# Designing a minibinder for phosphoribosyl-AMP cyclohydrolase

The target is phosphoribosyl-AMP cyclohydrolase from Neisseria meningitidis serogroup C / serotype 2a.

Target sequence: MDKNLLEAVKFDEKGLVCAIAQDAETKRVLMVAWMNAEALQKTVETGFAHYYSRSRQKQWMKGEESGHTQKVRELRLDCDGDAIVMLIAQNGGIACHTGRESCFYKVWRGSAWETADAVLKDEKEIYGSTH

Starting binder sequence: GSESYLKWLDPEEMNDPDIVPVSGEKLSDDEIKELARAMKKSIDAKRARRVAAALIKRAAKRS

Predicted complex (target, then binder):
């Protein structure tokens, strides 16, 4: 279990953190759900998004049976530590588009959360008019 | 267009009150944070779904 992974996350009093699935290519938000510590750990271990359902009291892997899996390309933690954004590749493909700027996120780099500057690549897309 | 993202939600997920399906709209980082705050404040997913729906409507109107 990666202690650095869990220590940065500010789980609520029920042991949950909000998790937002965003398409890595188009930046469109696909769904919002909850993770507990086990779901977050399994997400990192498998590379596929896992969530926790309070109503079912059950952790699950999105798309495990249906095939509509969410392969995690980047795991971001909001700077307050209380929301996770997963940049995912939705199995079946999603049309591409762009993301955003500034120090708003920490990115999990396999062993530590690191502050990321995602703006530089996305600003090149902004110049689609090519001037 | 935005209905195409909903096909990736499984039927049991559509009915799970803890899951908020989003129609594939581009939300700003501030809107994503507002959505996360709504999820954290909600005792159930019903309030979070209402906030998500309002954010989606605002995002759609921006384009």
């Amino acid at each position: 279990m990666d202690k650095n992974l869990l220590e940065a996350v500010k789980f609520d009093e029920k042991g949950l953190v909000c998790a937002i699935a965003q398409d890595a290519e188009t930046k469109r938000v696909l769904m919002v759900a909850w993770m507990n510590a086990e779901a977050l750990q399994k997400t990192v271990e498998t590379g596929f998004a896992h969530y926790y359902s309070r109503s079912r009291q059950k952790q699950w892997m999105k798309g495990e049976e249906s095939g509509h899996t969410q392969k995690v390309r980047e795991l971001r933690l909001d700077c307050d530590g209380d929301a996770i954004v997963m940049l995912i590749a939705q199995n079946g493909g999603i049309a591409c588009h762009t993301g955003r700027e500034s120090c708003f996120y920490k990115v999990w780099r396999g062993s530590a959360w690191e502050t990321a500057d995602a703006v530089l690549k996305d600003e090149k897309e902004i110049y689609g008019s090519t001037h | 267009g935005s209905e195409s993202y909903l096909k990736w939600l499984d039927p049991e997920e559509m009915n799970d009150p803890d899951i908020v399906p989003v129609s594939g709209e581009k939300l700003s980082d501030d809107e994503i944070k507002e959505l996360a705050r709504a999820m954290k404040k909600s005792i159930d997913a019903k309030r979070a779904r209402r906030v998500a729906a309002a954010l989606i409507k605002r995002a759609a109107k921006r384009s």

All structures and binding outcomes here come from a prediction model, not from measurement.

## Round 1. What does the binder replacement E13Q do?

Prediction: E13Q is expected to leave affinity about the same, so the starting design stays. In the binder's first helix, E13 forms a salt bridge with target K62 and a hydrogen bond with target W60. Neutral glutamine loses both but rests against the same residues, suggesting that the charge is dispensable.

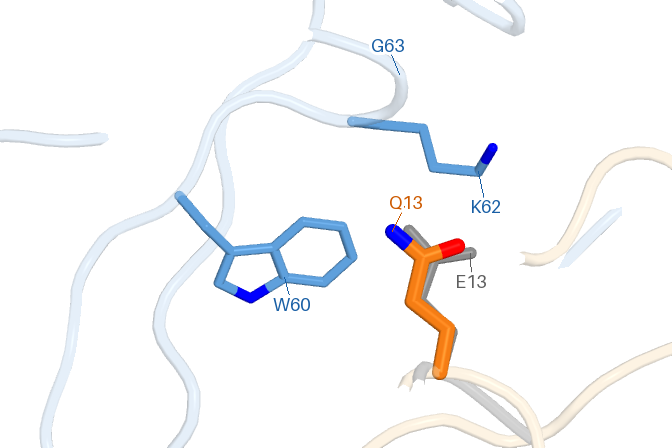
E13Q beside target W60 and K62, with the old side chain gray, the new one orange and target residues blue. Throughout, dashed lines are the polar contacts of just the one model drawn; the text counts only contacts that most of the models share.

## Round 2. How do D16E, E25D and A36K fare together?

Prediction: The trio is predicted to bind far worse and is dropped. Originally, D16 bonds with target S53, S55 and R56, E25 pairs its backbone with target V29, and A36 touches target C18. The variant cannot be placed reliably. A long, charged lysine may fit poorly where alanine sat, but any of the replacements could be responsible.

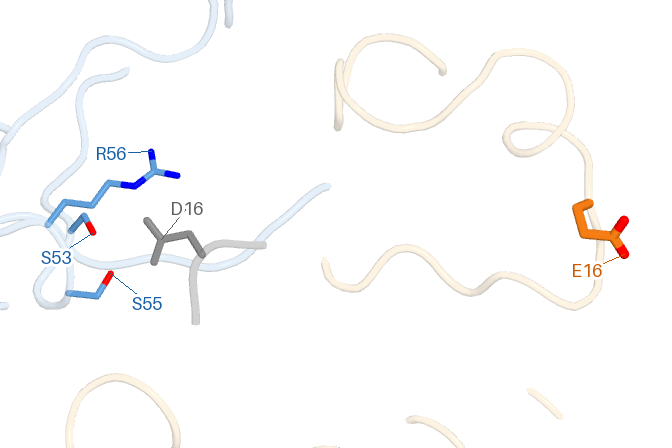
D16E overlaid on the earlier pose, near target S53, S55 and R56.

## Round 3. What about D16Y alone?

Prediction: D16Y brings a large predicted loss and is not kept. The loop aspartate hydrogen-bonds to target S53 and S55 and forms a salt bridge with target R56. The variant's placement is uncertain, but a bulky, uncharged ring plausibly suits this polar patch poorly.

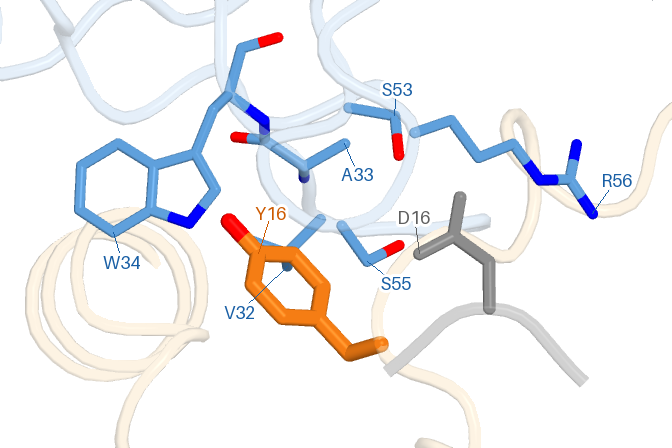
D16Y overlaid on the earlier pose, near target W34, S53, S55 and R56.

## Round 4. Does Y5F make a difference?

Prediction: Y5F leaves modelled binding essentially level, and tyrosine stays. Y5, in the binder's opening loop, lies against target R28 and L30. Phenylalanine lacks only the hydroxyl yet holds no steady contact, so this packing seems to contribute little in the starting design.

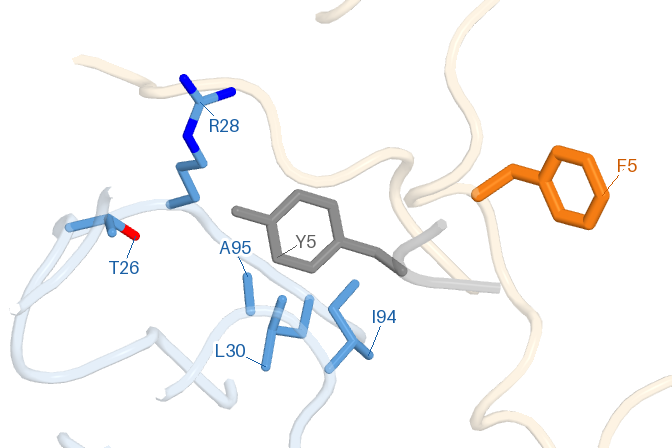
Y5F with target T26, R28 and L30.

## Round 5. What happens with G24W?

Prediction: G24W is expected to reduce affinity and is set aside. G24 sits in the binder's strand, where its backbone hydrogen-bonds to target R28 and V29. With tryptophan, the model finds no dependable arrangement. The large ring may obstruct the close approach that backbone pairing needs.

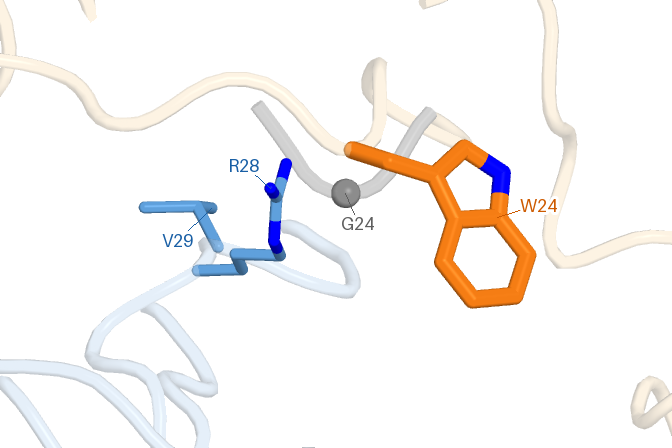
G24W overlaid on the earlier pose, beside target R28 and V29.

## Round 6. What follows from Y5M, I19Y and L35I?

Prediction: This combination is less likely to bind, by the model, and is discarded. Beforehand, Y5 touches target R28 and L30, loop residue I19 meets target W60, and L35 in the second helix meets target V32. Reshaping these largely hydrophobic contacts may spoil their fit, but the new complex is too uncertain to show how.

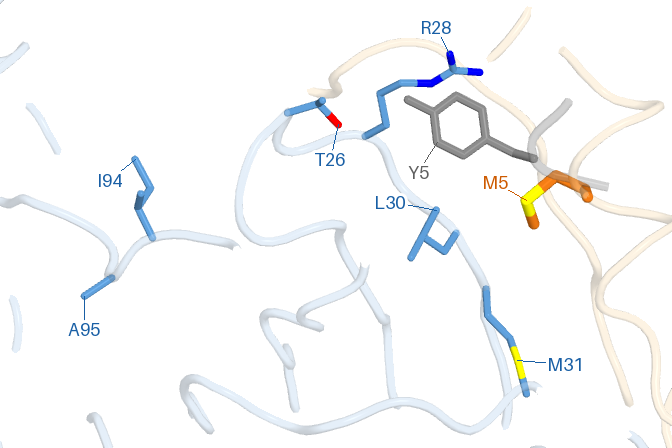
Y5M with target T26, R28, L30 and M31.

## Round 7. How do L27K, D29E and A36L compare?

Prediction: Together they are predicted to diminish binding sharply, and none is kept. L27 normally covers target V29, D29 lies against target R100, F104 and Y105, and A36 meets target C18. No trustworthy pose emerges. Charge beside a hydrophobic residue or crowding at binder position 36 could explain the loss, though neither is tested alone.

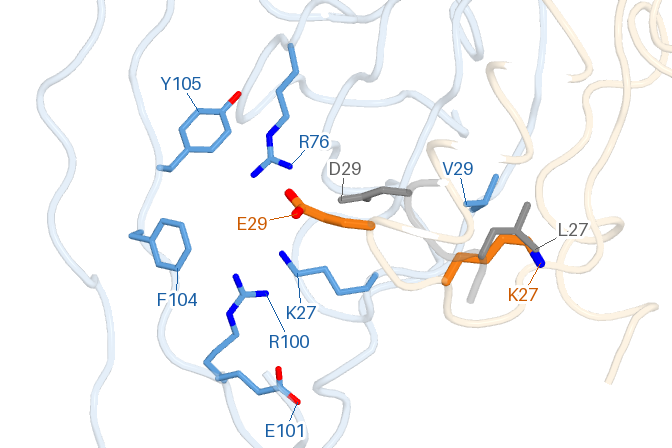
D29E and L27K with target V29, R100, F104 and Y105.

## Round 8. What does K26A change?

Prediction: K26A has little effect on predicted binding and is not adopted. This strand lysine only grazes target T26, K27, R28 and H97, while alanine settles against target K27. The long, positive side chain appears to add little.

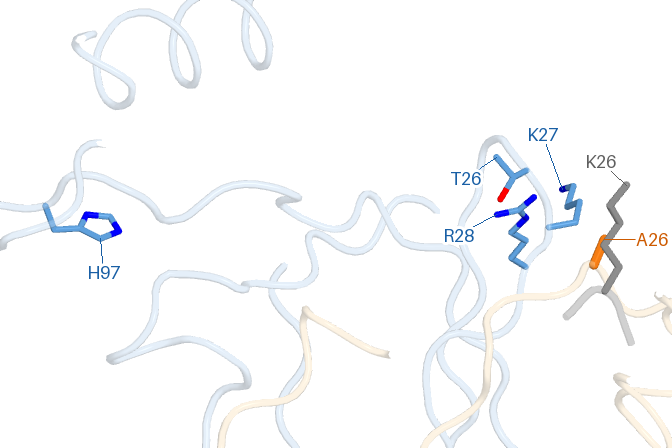
K26A among target T26, K27, R28 and H97.

## Round 9. How does W8L fare?

Prediction: W8L is predicted to bind about as well, so tryptophan remains. Both residues touch target H68 and Q90 and make a backbone hydrogen bond to target K62. Leucine gives up contact with target N91 but adds a backbone bond to target H68, so a smaller hydrophobic residue seems adequate in this loop.

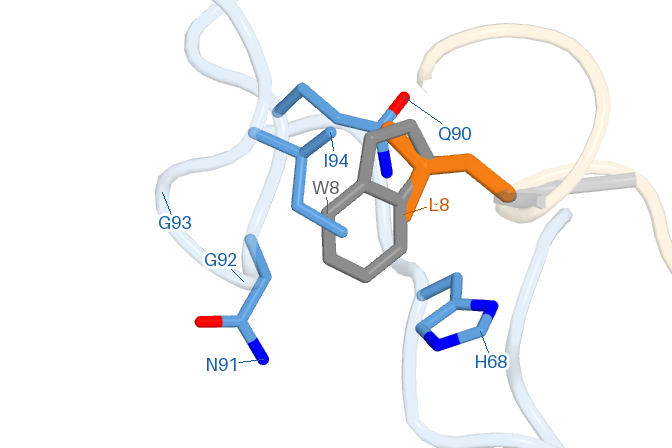
W8L beside target H68, Q90 and N91.

## Round 10. What is the effect of Y5I?

Prediction: Y5I yields neither a predicted gain nor a loss, and the starting design is still the best design so far. Isoleucine loses tyrosine's contacts with target R28 and L30, while binder W8 now reaches that same leucine, perhaps compensating.

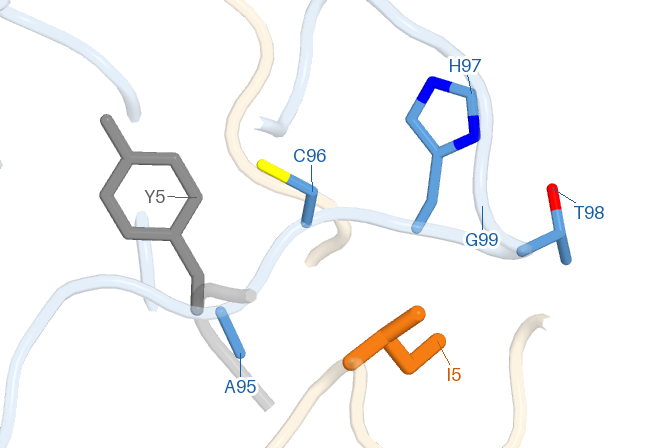
Y5I near target A95, C96 and H97, with the old binder overlaid on the new pose.

## Round 11. What happens with S23G?

Prediction: S23G is predicted to boost binding greatly and becomes the best design so far. Serine has no lasting target contact, whereas glycine forms a backbone-to-backbone hydrogen bond with target L30. Glycine allows backbone angles that other residues disfavor, which may let this loop extend its pairing with the target strand.

Elsewhere, binder G1 bonds to target R28, and binder Y5 gains contacts with target D23 and T26. Binder E13 and D29 lose their hydrogen bonds to target W60 and Y105, respectively.

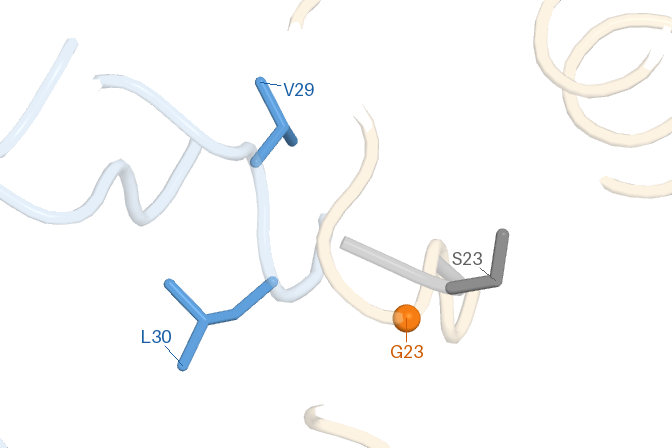
S23G beside target V29 and L30.

## Round 12. What do E13D, E25L and M39I do together?

Prediction: The set is predicted to bind worse than the S23G design and is dropped. D13 retains the salt bridge to target K62, and L25 the backbone bond to target V29. In the second helix, I39 keeps methionine's contacts with target C18, V32 and W34 but loses target A33. A branched side chain may cover this patch less well, although its effect is not isolated.

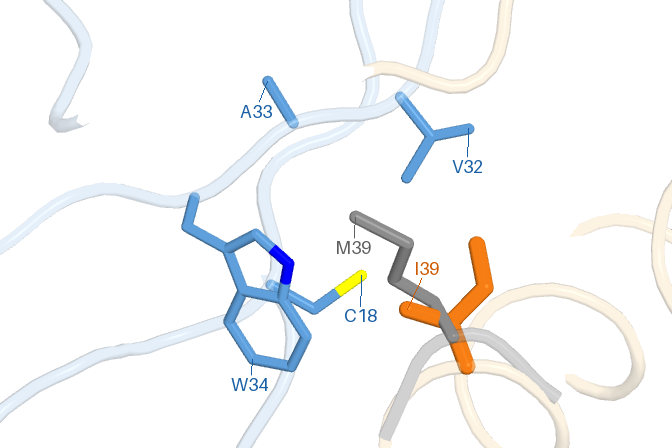
M39I against target C18, V32, A33 and W34.

## Round 13. How does L27Y compare?

Prediction: L27Y is expected to reduce affinity, so leucine stays. Both side chains rest on target V29, and the contacts do not clearly explain the loss. Leucine may simply match that small hydrophobic surface better than a flat ring with a polar tip.

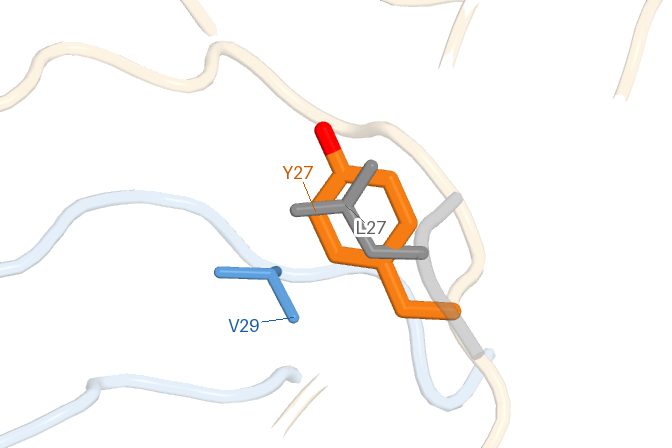
L27Y beside target V29.

## Round 14. Does K33Q matter?

Prediction: With K33Q, computed binding holds steady, and the replacement is not carried forward. In this design the helix lysine only brushes target D78, as does glutamine, so removing the charge probably sacrifices little.

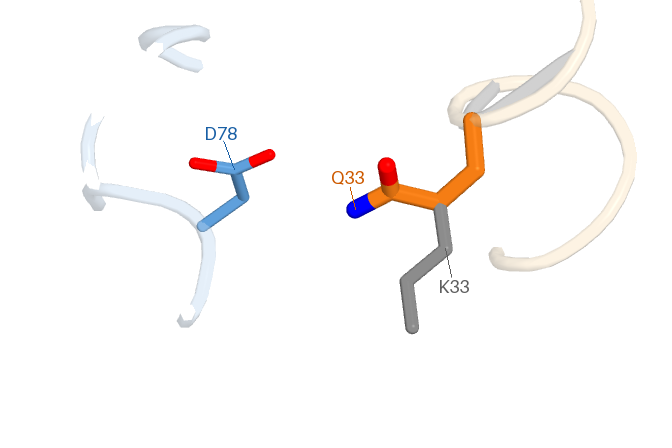
K33Q near target D78, with the old binder overlaid on the new pose.

## Round 15. What about I43E?

Prediction: I43E is about as likely to bind, by the model, and isoleucine remains. The backbone of loop residue I43 hydrogen-bonds to target R54. Glutamate makes only glancing contact with that arginine, forming no steady salt bridge despite the opposite charges.

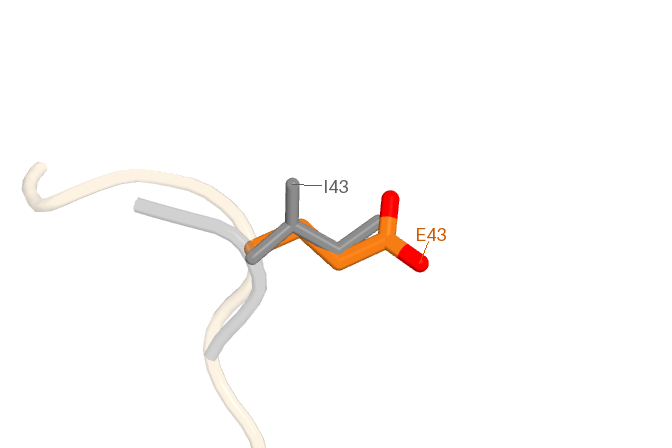
I43E, with no target residue close enough to be drawn.

## Round 16. How do D18N, I32N and K40H fare?

Prediction: These replacements produce a large predicted loss and are rejected. Before the change, D18 forms a salt bridge with target R54 and hydrogen bonds to the backbone of target R54 and S55. I32 touches target V29, and K40 pairs with target D82. The variant has no reliable placement. Losing two charge pairs while making a hydrophobic contact polar is a plausible cause, but the shares cannot be separated.

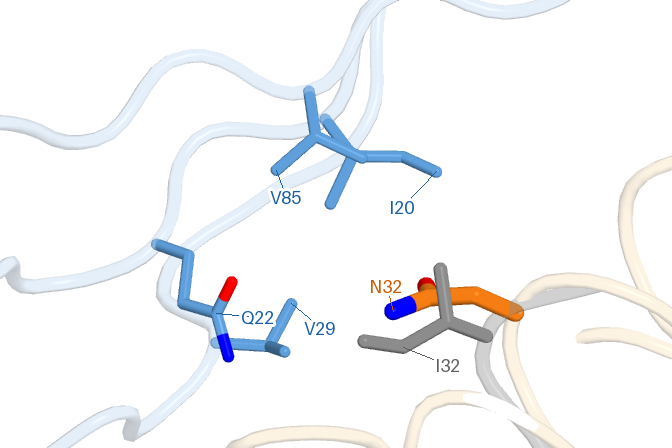
I32N overlaid on the earlier pose, near target I20, Q22, V29 and V85.

## Round 17. What follows from S2P, D10T and I43P?

Prediction: The three are expected to enhance affinity and join S23G in the best design so far. P2 loses serine's faint contact with target R28. T10 barely reaches target S66, whereas D10 bonded with target K62, S66 and H68. P43 preserves the backbone bond to target R54, and binder I19 newly touches target M31.

These contacts do not readily explain the gain. The prolines may stiffen their loops helpfully, but no single replacement can take the credit.

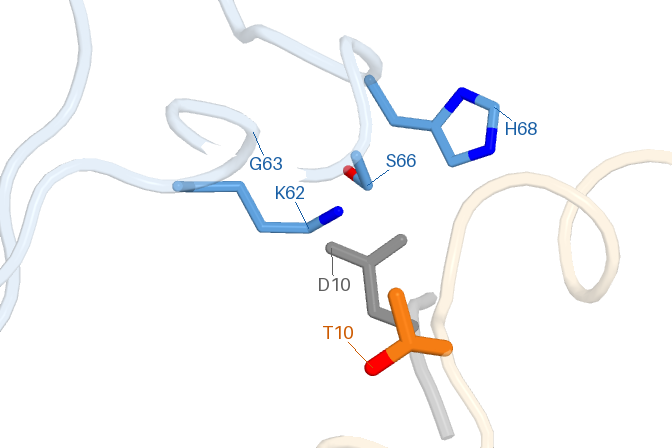
D10T with target K62, S66 and H68.

## Round 18. What does E25A change?

Prediction: E25A is predicted to bind better and is kept. Both residues make the same backbone bond from the binder's strand to target V29, so the contacts leave the gain unexplained. The pairing appears not to need glutamate's long, charged side chain.

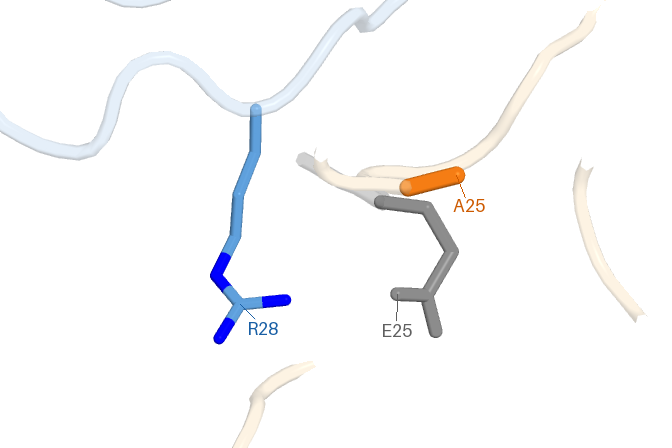
E25A beside target R28.

## Which design ranks highest, and what does this target want?

The overall best carries S2P, D10T, S23G, E25A and I43P. It is predicted to bind far better than the start, with a confidently modelled interface.

Final binder sequence: GPESYLKWLTPEEMNDPDIVPVGGAKLSDDEIKELARAMKKSPDAKRARRVAAALIKRAAKRS

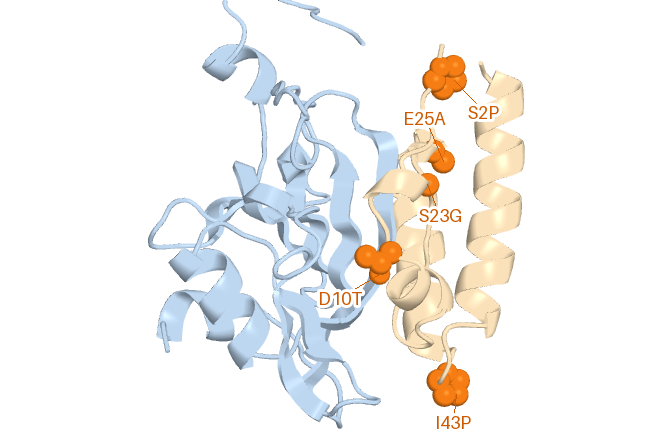
The whole final complex, with the target pale blue, the binder pale orange and side chains that differ from the start as orange spheres.

The predictions favor backbone pairing between binder positions 20 and 22 to 25 and the target strand at V29, L30 and V32. Small residues suit part of this stretch: glycine at 23 and 24, and alanine at 25.

Around it, they favor hydrophobic side chains. Binder I19 meets target M31 and W60, binder V22, L27 and I32 gather around target V29, and binder L35 and M39 cover target V32. Charge pairs flank these contacts, joining binder D18 to target R54 and binder K40 to target D82, although those two were changed only in combination. Binder positions 5, 8, 13, 26, 33 and 43 tolerate the single replacements tried.

The predictions argue against tyrosine at binder position 16, even though D16 is not among the final design's main contacts, and against tryptophan at 24 or tyrosine at 27. More tentatively, since the evidence comes from combined replacements, they favor keeping position 36 small, 32 hydrophobic and 39 a methionine.